The starting design was a 124-residue nanobody whose three binding loops lay against the strands and neighbouring loops of the bacterial flagellar protein FlbD. Every structure and outcome described here came from a computer prediction, and none was measured in a laboratory.

Target sequence: MIRVSGLQGRELTLNADLIETIERTPDTIIKLTNERRYIVREAPEEVVRRVIEFRQAILSGPEIIDRSAPPRSPPQ

Starting nanobody: QVQLVESVGGLVQPGDSLRLSCAASGPNVNYHILAWFRQVPGKEREFVSHIYPIGGTNYADSVEGRFTISRDSAKRTVYLQMNTLAPEDTAAYYCAAIEVDPGTGEYTEEPDSWGQGTLVTVSS

Structure prediction before any mutation:
């Protein structure tokens, strides 16, 4: 799941596993495999970064037991 | 639901230019994708061009390089600048709007609103 912003700046969460394409027109267009389309305020590179970050968090899921790892997020 | 009103078209000669405008009114116009379609009598309506809310554009192959779509958010108007007109560009031209949910950004590619159409004739 990744967070993105609609045209008025409201946040929504997308299932990153459903993303088929990300296009710059300069508008950022996210097409999902279920044919839904979204115009979002984030740049395509930022959307890609968030997908990568989400995937990395999934692969690191067991790390919540690793007491030597630094906190994963700042409080704020 | 937005309302769309096209400018008066015209009769021009091959090689001439013509600019169409379409005034849009209603809720959230500036968040709509605005488009031009055209229809030759006896044929299906065909896509000409569209413009996204921030200004991204796409064109049908038959008009790319000759036509330019633009929008003016302050005037809530979309324009079609048609250069190097040829007889095959003769058609009724329609302004169209695709609603984009301003909160989620979600849309479908099917227009929600249409203008009445305006005739452009390029003499042969």
């Amino acid at each position: 799941m990744i967070r993105v912003s609609g045209l008025q700046g409201r946040e929504l969460t997308l299932n990153a596993d459903l993303i088929e394409t990300i296009e710059r027109t300069p508008d950022t267009i996210i097409k999902l495999t279920n044919e839904r389309r979204y115009i979002v305020r984030e740049a395509p590179e930022e959307v890609v970064r968030r997908v990568i970050e989400f995937r990395q968090a999934i692969l690191s899921g067991p790390e919540i037991i690793d007491r030597s790892a630094p906190p994963r997020s700042p409080p704020q | 639901q937005v309302q769309l009103v096209e400018s008066v078209g015209g009769l021009v000669q091959p090689g001439d230019s013509l600019r169409l405008s379409c005034a849009a009114s209603g809720p959230n116009v500036n968040y709509h994708i605005l488009a031009w379609f055209r229809q030759v009598p006896g044929k299906e309506r065909e896509f000409v061009s569209h413009i996204y809310p921030i200004g991204g554009t796409n064109y049908a192959d038959s008009v790319e390089g000759r036509f330019t779509i633009s929008r003016d958010s302050a005037k809530r108007t979309v324009y079609l600048q048609m250069n190097t007109l040829a007889p095959e560009d003769t058609a009724a031209y329609y302004c169209a709007a695709i609603e984009v949910d301003p909160g989620t950004g979600e849309y479908t590619e099917e227009p929600d609103s249409w203008g009445q159409g305006t005739l452009v004739t390029v003499s042969s």

Residues are numbered sequentially along each chain, without an antibody numbering scheme. The nanobody's CDR3 ran beside a target strand, with Gly105 and Tyr107 making backbone hydrogen bonds to the target's Ile39 and Arg37. Its Glu106 and Glu109 formed salt bridges with the target's Arg36 and Arg37. CDR2 gathered around the target's Asp27, while CDR1 rested on the target's Leu7, Gln8 and Ile39. Each step altered the template, meaning the best nanobody so far, and was judged against it.

The first step changed glutamate 109 to aspartate in CDR3, where the glutamate lay against the target's Arg37 and formed a salt bridge with it. The substitution was predicted to be harmless, with no clear benefit, and the template stayed. Aspartate kept both interactions, and the binder's Tyr107 picked up contact with the target's Tyr38. The shorter acid could apparently still reach its partner.

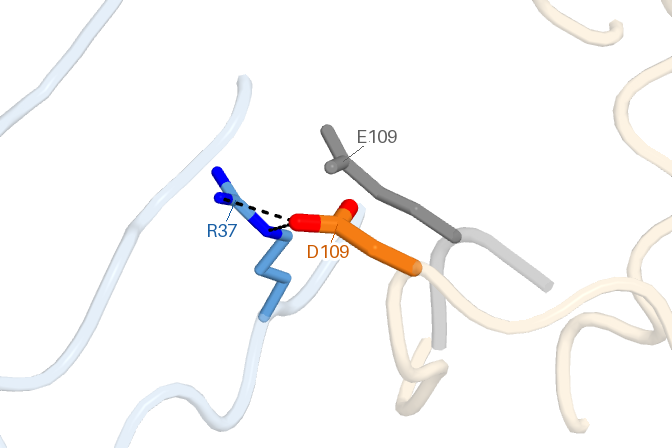
Glutamate 109 to aspartate beside the target's Arg37, with the old side chain in gray, the new one in orange and target residues in blue. Throughout, dashed lines are the polar contacts of just the one model drawn; a bond that most other predictions lack is treated as absent in the text.

The second step combined tyrosine 31 to phenylalanine with glutamate 106 to aspartate. The tyrosine touched the target's Leu7 and Gln8, while the glutamate paired with Arg36 and leaned on Tyr38. Predicted affinity fell, and the variant had no reliable placement. A shorter acid may have struggled to reach Arg36, but the missing tyrosine hydroxyl could also have mattered.

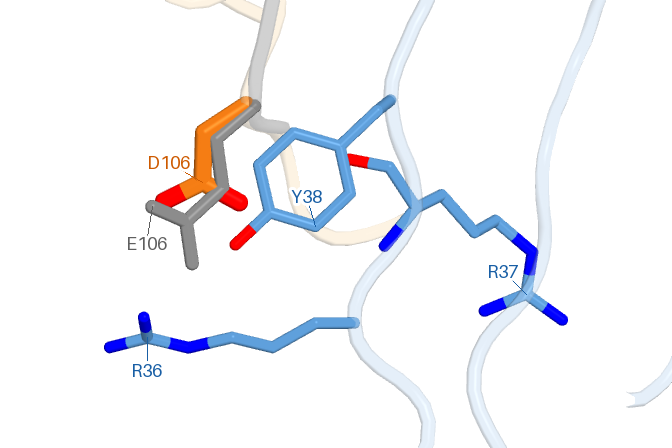
Glutamate 106 to aspartate, with the target's Arg36, Arg37 and Tyr38.

Next came isoleucine 33 to proline and proline 102 to methionine. The isoleucine sat against the target's Ile39, and the proline touched Gln8 and made backbone hydrogen bonds with Leu7 and Gln8. The predicted loss was large, leaving the binding geometry uncertain. Proline restricts the backbone, so adding one and removing another could have reshaped both CDR1 and CDR3.

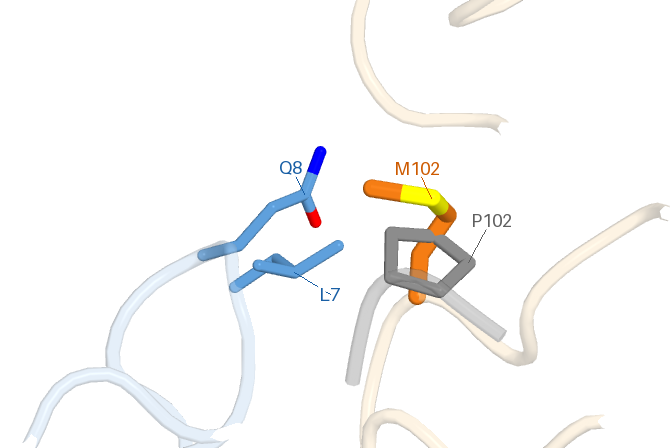
Proline 102 to methionine near the target's Leu7 and Gln8.

Step four changed glycine 103 to lysine and tyrosine 107 to leucine. The glycine only grazed the target's Gly6 and Arg10, whereas the tyrosine pressed against Ile29, Arg37 and Ile39. This pair was far inferior by the score and could not be placed with confidence. Losing the broad ring and bringing a positive charge near Arg10 were both plausible causes.

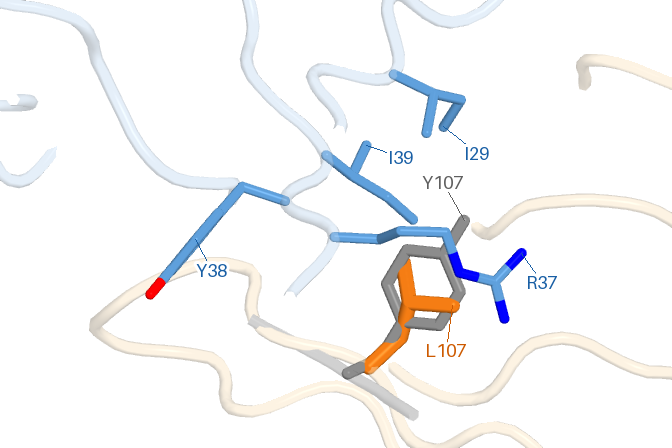
Tyrosine 107 to leucine among the target's Ile29, Arg37, Tyr38 and Ile39.

Step five paired tyrosine 52 to aspartate with tyrosine 107 to lysine. The first ring covered the target's Thr25, Asp27 and Ile29, and the second covered Ile29, Arg37 and Ile39. Predicted affinity fell sharply, and no dependable pose emerged. Each substitution exchanged an aromatic surface for a charge that could repel a target neighbour, Asp27 in one case and Arg37 in the other.

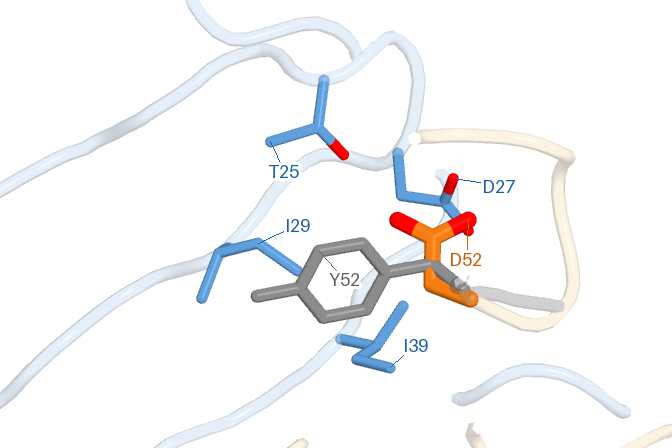
Tyrosine 52 to aspartate, with the variant laid onto the earlier design's pose beside the target's Thr25, Asp27, Ile29 and Ile39.

Step six tried proline 102 to tyrosine alone, at the CDR3 position whose backbone bonded to the target's Leu7 and Gln8. It was predicted to be harmful. With the pose unresolved, the reason was uncertain, though a bulky ring may have fitted poorly in this part of the loop.

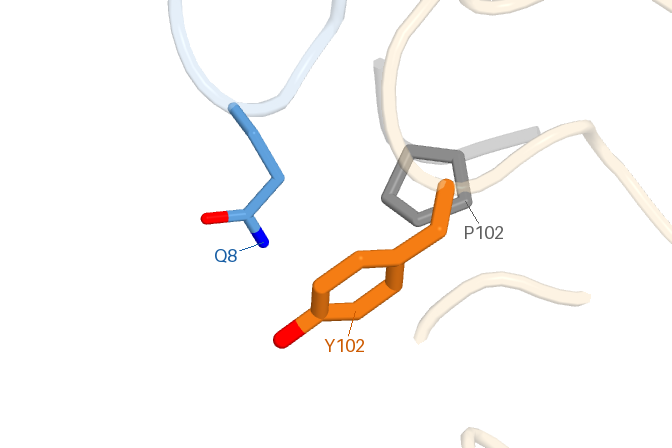
Proline 102 to tyrosine next to the target's Gln8.

Step seven changed glycine 105 to alanine and tyrosine 107 to phenylalanine. Both old residues bonded to the target strand through their backbones, and the tyrosine ring also met the target's Ile29, Arg37 and Ile39. Predicted affinity rose, and this variant became the template. The backbone bonds survived, the alanine reached the target's Leu12, and the phenylalanine added Tyr38 to the ring's partners. The binder's Glu106 settled against the target's Arg36, although Pro102 lost its hold on Leu7 and Gln8. Better nonpolar packing probably outweighed that loss, but neither substitution could be credited alone.

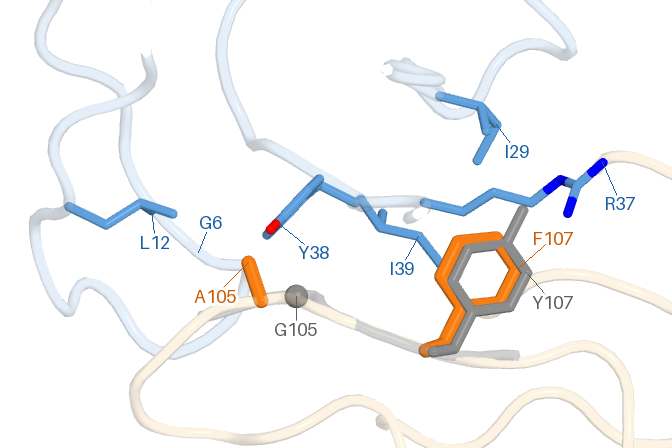
Tyrosine 107 to phenylalanine and glycine 105 to alanine, with the target's Gly6, Leu12, Ile29, Arg37, Tyr38 and Ile39.

In step eight, the substitution was glutamate 109 to tryptophan, at the salt bridge with the target's Arg37. A large predicted loss followed, with no trustworthy arrangement of the complex. Tryptophan can stack against arginine, but this site seemed to need the negative charge that glutamate and aspartate shared, or else lacked room for the ring.

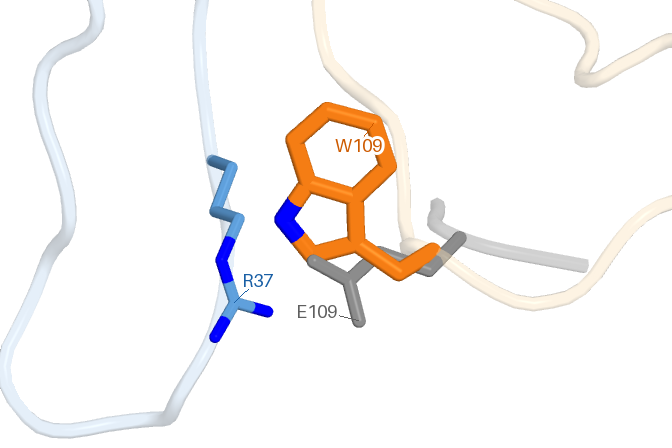
Glutamate 109 to tryptophan beside the target's Arg37.

Step nine changed glutamate 106 to lysine. The glutamate rested on the target's Arg36 and Tyr38 and made a salt bridge with the arginine. The substitution was predicted to be very harmful, and the nanobody's position became uncertain. Reversing the charge presumably turned attraction to Arg36 into repulsion.

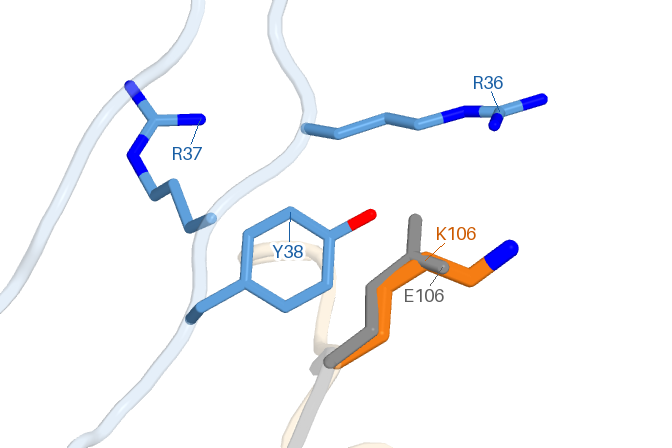
Glutamate 106 to lysine, with the target's Arg36, Arg37 and Tyr38.

Step ten combined isoleucine 54 to lysine with glycine 103 to aspartate. The isoleucine touched the target's Pro26 and Asp27, bonding to the latter through its backbone, while the glycine merely brushed Arg10 and Leu12. The pair was superior by the score and was carried forward as the template. Lysine kept the Asp27 interactions but lost Pro26, and aspartate formed a new salt bridge with Arg10. That bridge offered a likely explanation, although a positive charge near Asp27 may also have helped, and the two were never tested separately.

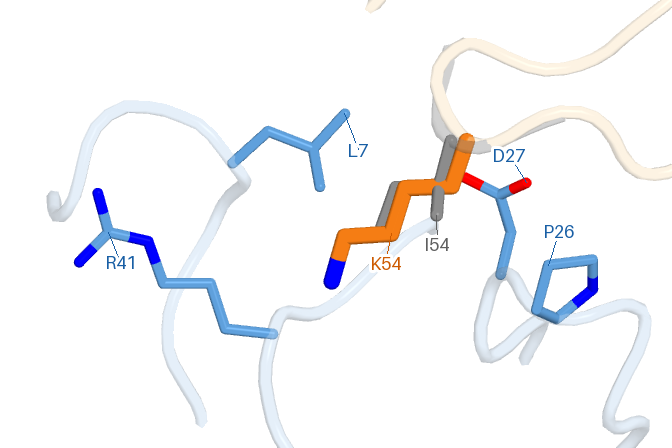
Isoleucine 54 to lysine near the target's Leu7, Pro26, Asp27 and Arg41.

Step eleven changed proline 53 to asparagine in CDR2, where the proline lay on the target's Leu7. Predicted affinity fell. Asparagine still touched Leu7 and even added a backbone hydrogen bond to the target's Asp27, so the contacts did not explain the decline. Proline's rigidity may have been worth more than the extra bond.

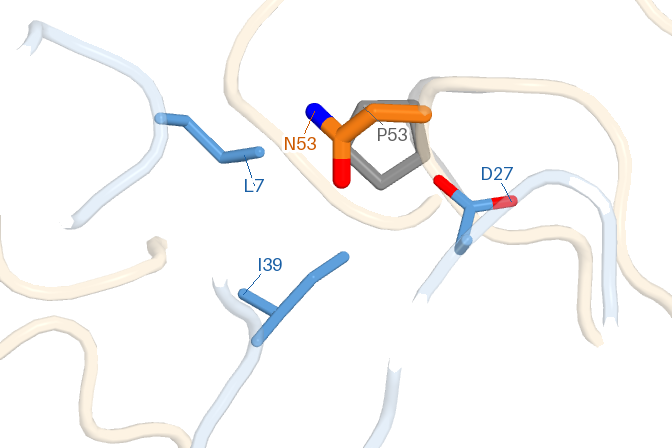
Proline 53 to asparagine, with the target's Leu7, Asp27 and Ile39.

Step twelve returned to glutamate 109 to aspartate, with the glutamate still paired to the target's Arg37. This time there was a predicted gain, and the variant became the template. Aspartate kept the same salt bridge, so the contacts gave no clear reason. Perhaps the shorter acid better suited the altered CDR3. A substitution that made no difference in one background could be worth retesting in another.

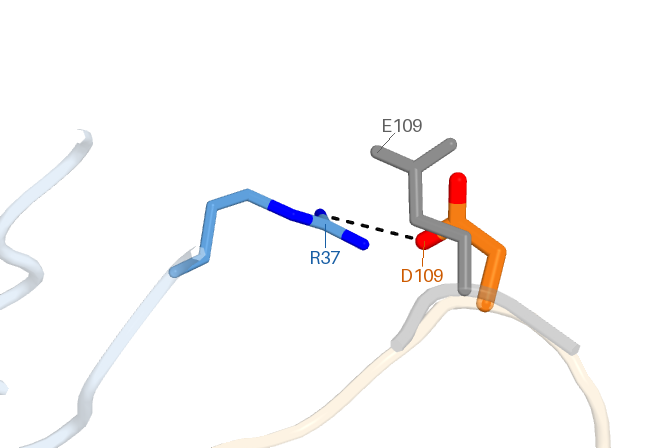
Glutamate 109 to aspartate in the later template, beside the target's Arg37.

Step thirteen tried proline 102 to glutamate. By then the proline only skimmed the target's Gln8 and Arg10. Predicted affinity was essentially unchanged, and the template kept its proline. Glutamate lay against Gln8 but formed no salt bridge with Arg10. The position seemed to tolerate a flexible acid in this template without profiting from it.

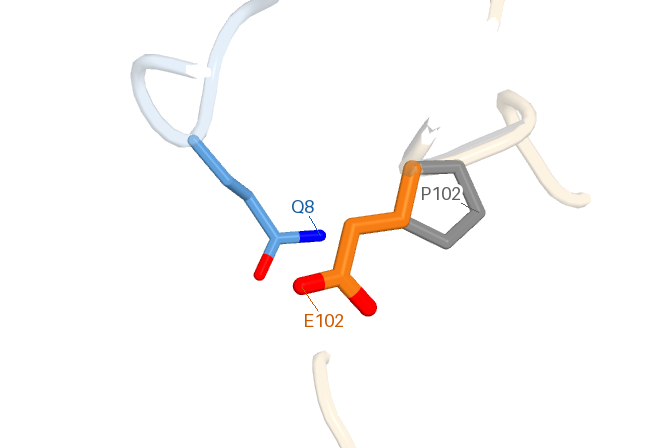
Proline 102 to glutamate next to the target's Gln8.

Step fourteen paired tyrosine 31 to glutamate with phenylalanine 107 to aspartate. The tyrosine rested on the target's Leu7 and Gln8, and the phenylalanine on Ile29, Arg37, Tyr38 and Ile39. The variant was far inferior by the score and lacked a convincing pose. Even with Arg37 nearby, a small acid was probably a poor match for the largely nonpolar patch under position 107, though the CDR1 change may have contributed.

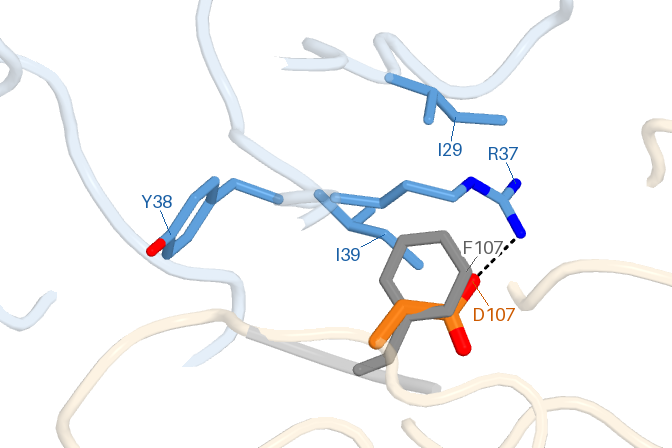
Phenylalanine 107 to aspartate among the target's Ile29, Arg37, Tyr38 and Ile39.

Step fifteen changed asparagine 28 to aspartate and threonine 108 to alanine. These residues made only glancing contact with the target's Gln8 and Arg37, respectively. Together the substitutions were predicted to be harmful and were dropped. Both contacts stayed marginal, and the binder's Asp103 gained packing against the target's Arg10, so nothing at the interface accounted for the loss.

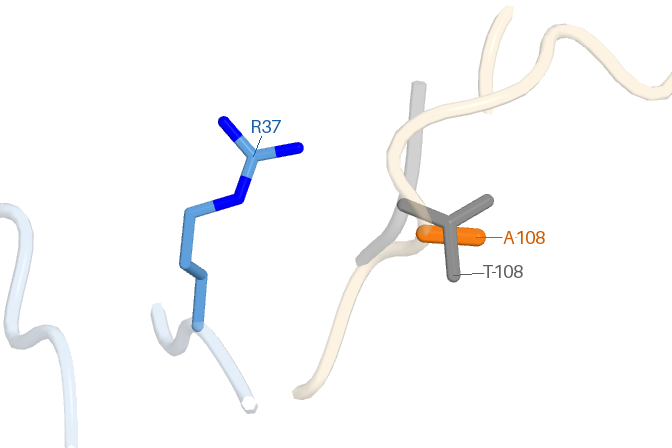
Threonine 108 to alanine near the target's Arg37.

Step sixteen changed proline 53 to alanine, again at the contact with the target's Leu7. The result was a predicted loss. Alanine scarcely reached the target's Leu7 or Asp27, although the binder's Asp103 came to lie against Arg10. Since asparagine had kept the Leu7 contact and also fared worse, the shared cause was probably the loss of proline's shape and backbone restraint.

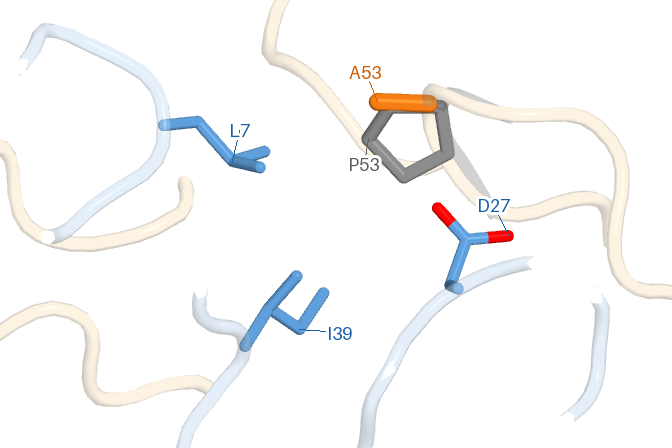
Proline 53 to alanine, with the target's Leu7, Asp27 and Ile39.

Step seventeen combined tyrosine 31 to glutamate with alanine 105 to leucine. The tyrosine touched the target's Leu7 and Gln8, while the alanine touched Leu12 and Tyr38 and bonded to the Ile39 backbone. Predicted affinity fell. Leucine kept those interactions and extended to the target's Gly6 and Arg10. Glutamate retained only Leu7, with the binder's Asn28 now hydrogen bonding to Gln8, and the binder's Tyr52 left the target's Ile39. Crowding at 105 or the missing ring at 31 could have been responsible, and the wider reach of leucine brought no net benefit.

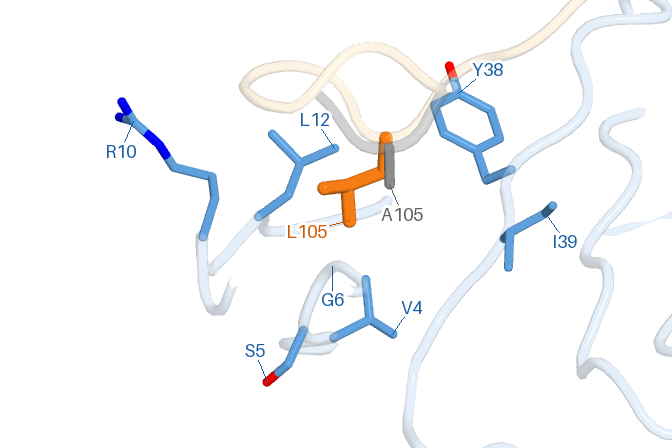
Alanine 105 to leucine, with the target's Val4, Ser5, Gly6, Arg10, Leu12, Tyr38 and Ile39.

Step eighteen changed alanine 105 to glycine and phenylalanine 107 to tyrosine, restoring the starting residues. The alanine had met the target's Leu12 and Tyr38, and the phenylalanine Ile29, Arg37, Tyr38 and Ile39. The predicted loss was large. The backbone bonds remained, but glycine gave up the alanine's packing and tyrosine no longer touched Ile29. The binder's Tyr52 also left the target's Thr25 and Ile39, amid smaller gains and losses nearby. This supported the value of the alanine and phenylalanine as a pair, probably through closer nonpolar packing.

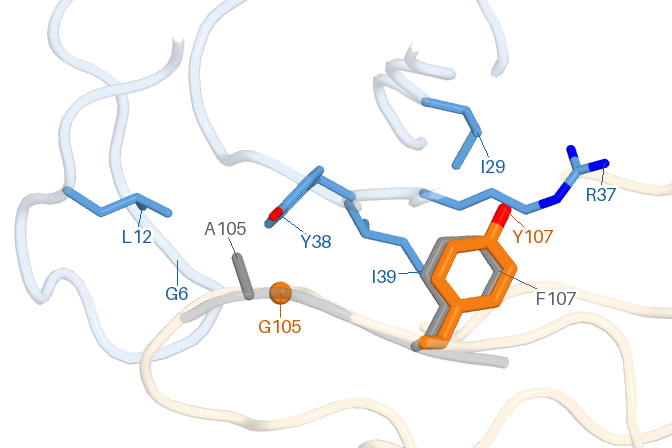
Phenylalanine 107 to tyrosine and alanine 105 to glycine, with the target's Gly6, Leu12, Ile29, Arg37, Tyr38 and Ile39.

Step nineteen tested phenylalanine 107 to isoleucine alone, in the ring's seat among the target's Ile29, Arg37, Tyr38 and Ile39. It was inferior by the score. Isoleucine kept the backbone bond and most of the packing but missed Tyr38. The binder's Ile33 and Tyr52 also lost the target's Ile39, while Pro53 gained it. Being hydrophobic was apparently not enough, as a flat ring seemed to fit this surface better.

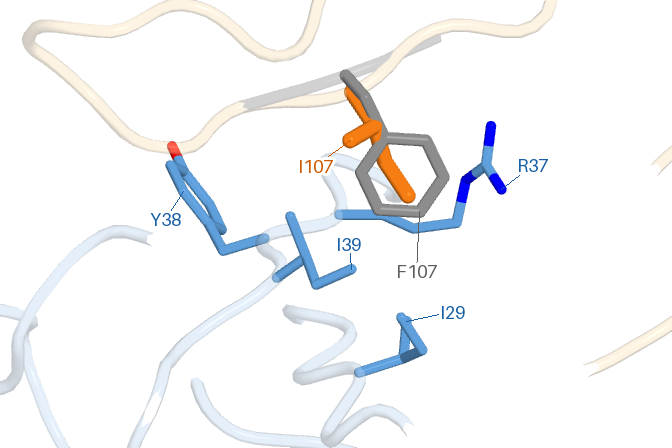
Phenylalanine 107 to isoleucine among the target's Ile29, Arg37, Tyr38 and Ile39.

The best design overall was the template from step twelve, carrying Lys54, Asp103, Ala105, Phe107 and Asp109. It was far superior to the start by the score, and its interface was predicted with confidence.

Final nanobody: QVQLVESVGGLVQPGDSLRLSCAASGPNVNYHILAWFRQVPGKEREFVSHIYPKGGTNYADSVEGRFTISRDSAKRTVYLQMNTLAPEDTAAYYCAAIEVDPDTAEFTDEPDSWGQGTLVTVSS

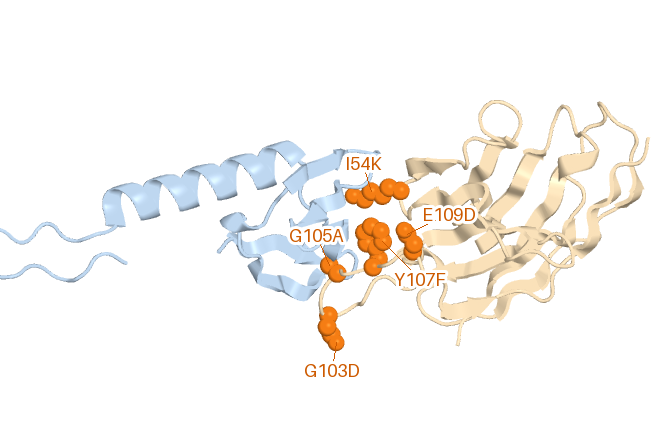
The whole final complex, with the target in pale blue, the binder in pale orange and the side chains that differ from the start as orange spheres.

For this target, the predictions favored a CDR3 bonded backbone to backbone with the target's Arg37 and Ile39, with small alanine at binder position 105 and phenylalanine at 107 covering the neighbouring nonpolar surface. Around that core they favored acids facing the target's arginines: Asp103 for Arg10, Glu106 for Arg36 and Asp109 for Arg37. In CDR2, the preferred arrangement kept Tyr52 and rigid Pro53, with Lys54 and Gly55 offering backbone bonds to the target's Asp27. The binder's Tyr31 lay on the target's Leu7 and Gln8, and its Ile33 and Val100 on Ile39, though none of these was tested alone.

The predictions argued against a positive charge at 106, bulky rings at 102 or 109, and replacing Pro53 or exchanging the ring at 107 for an aliphatic side chain. Charged residues at 107 also fared badly, though only in combined substitutions. Added contacts did not reliably raise predicted affinity, which appeared to depend more on matching shape and charge while preserving the loops.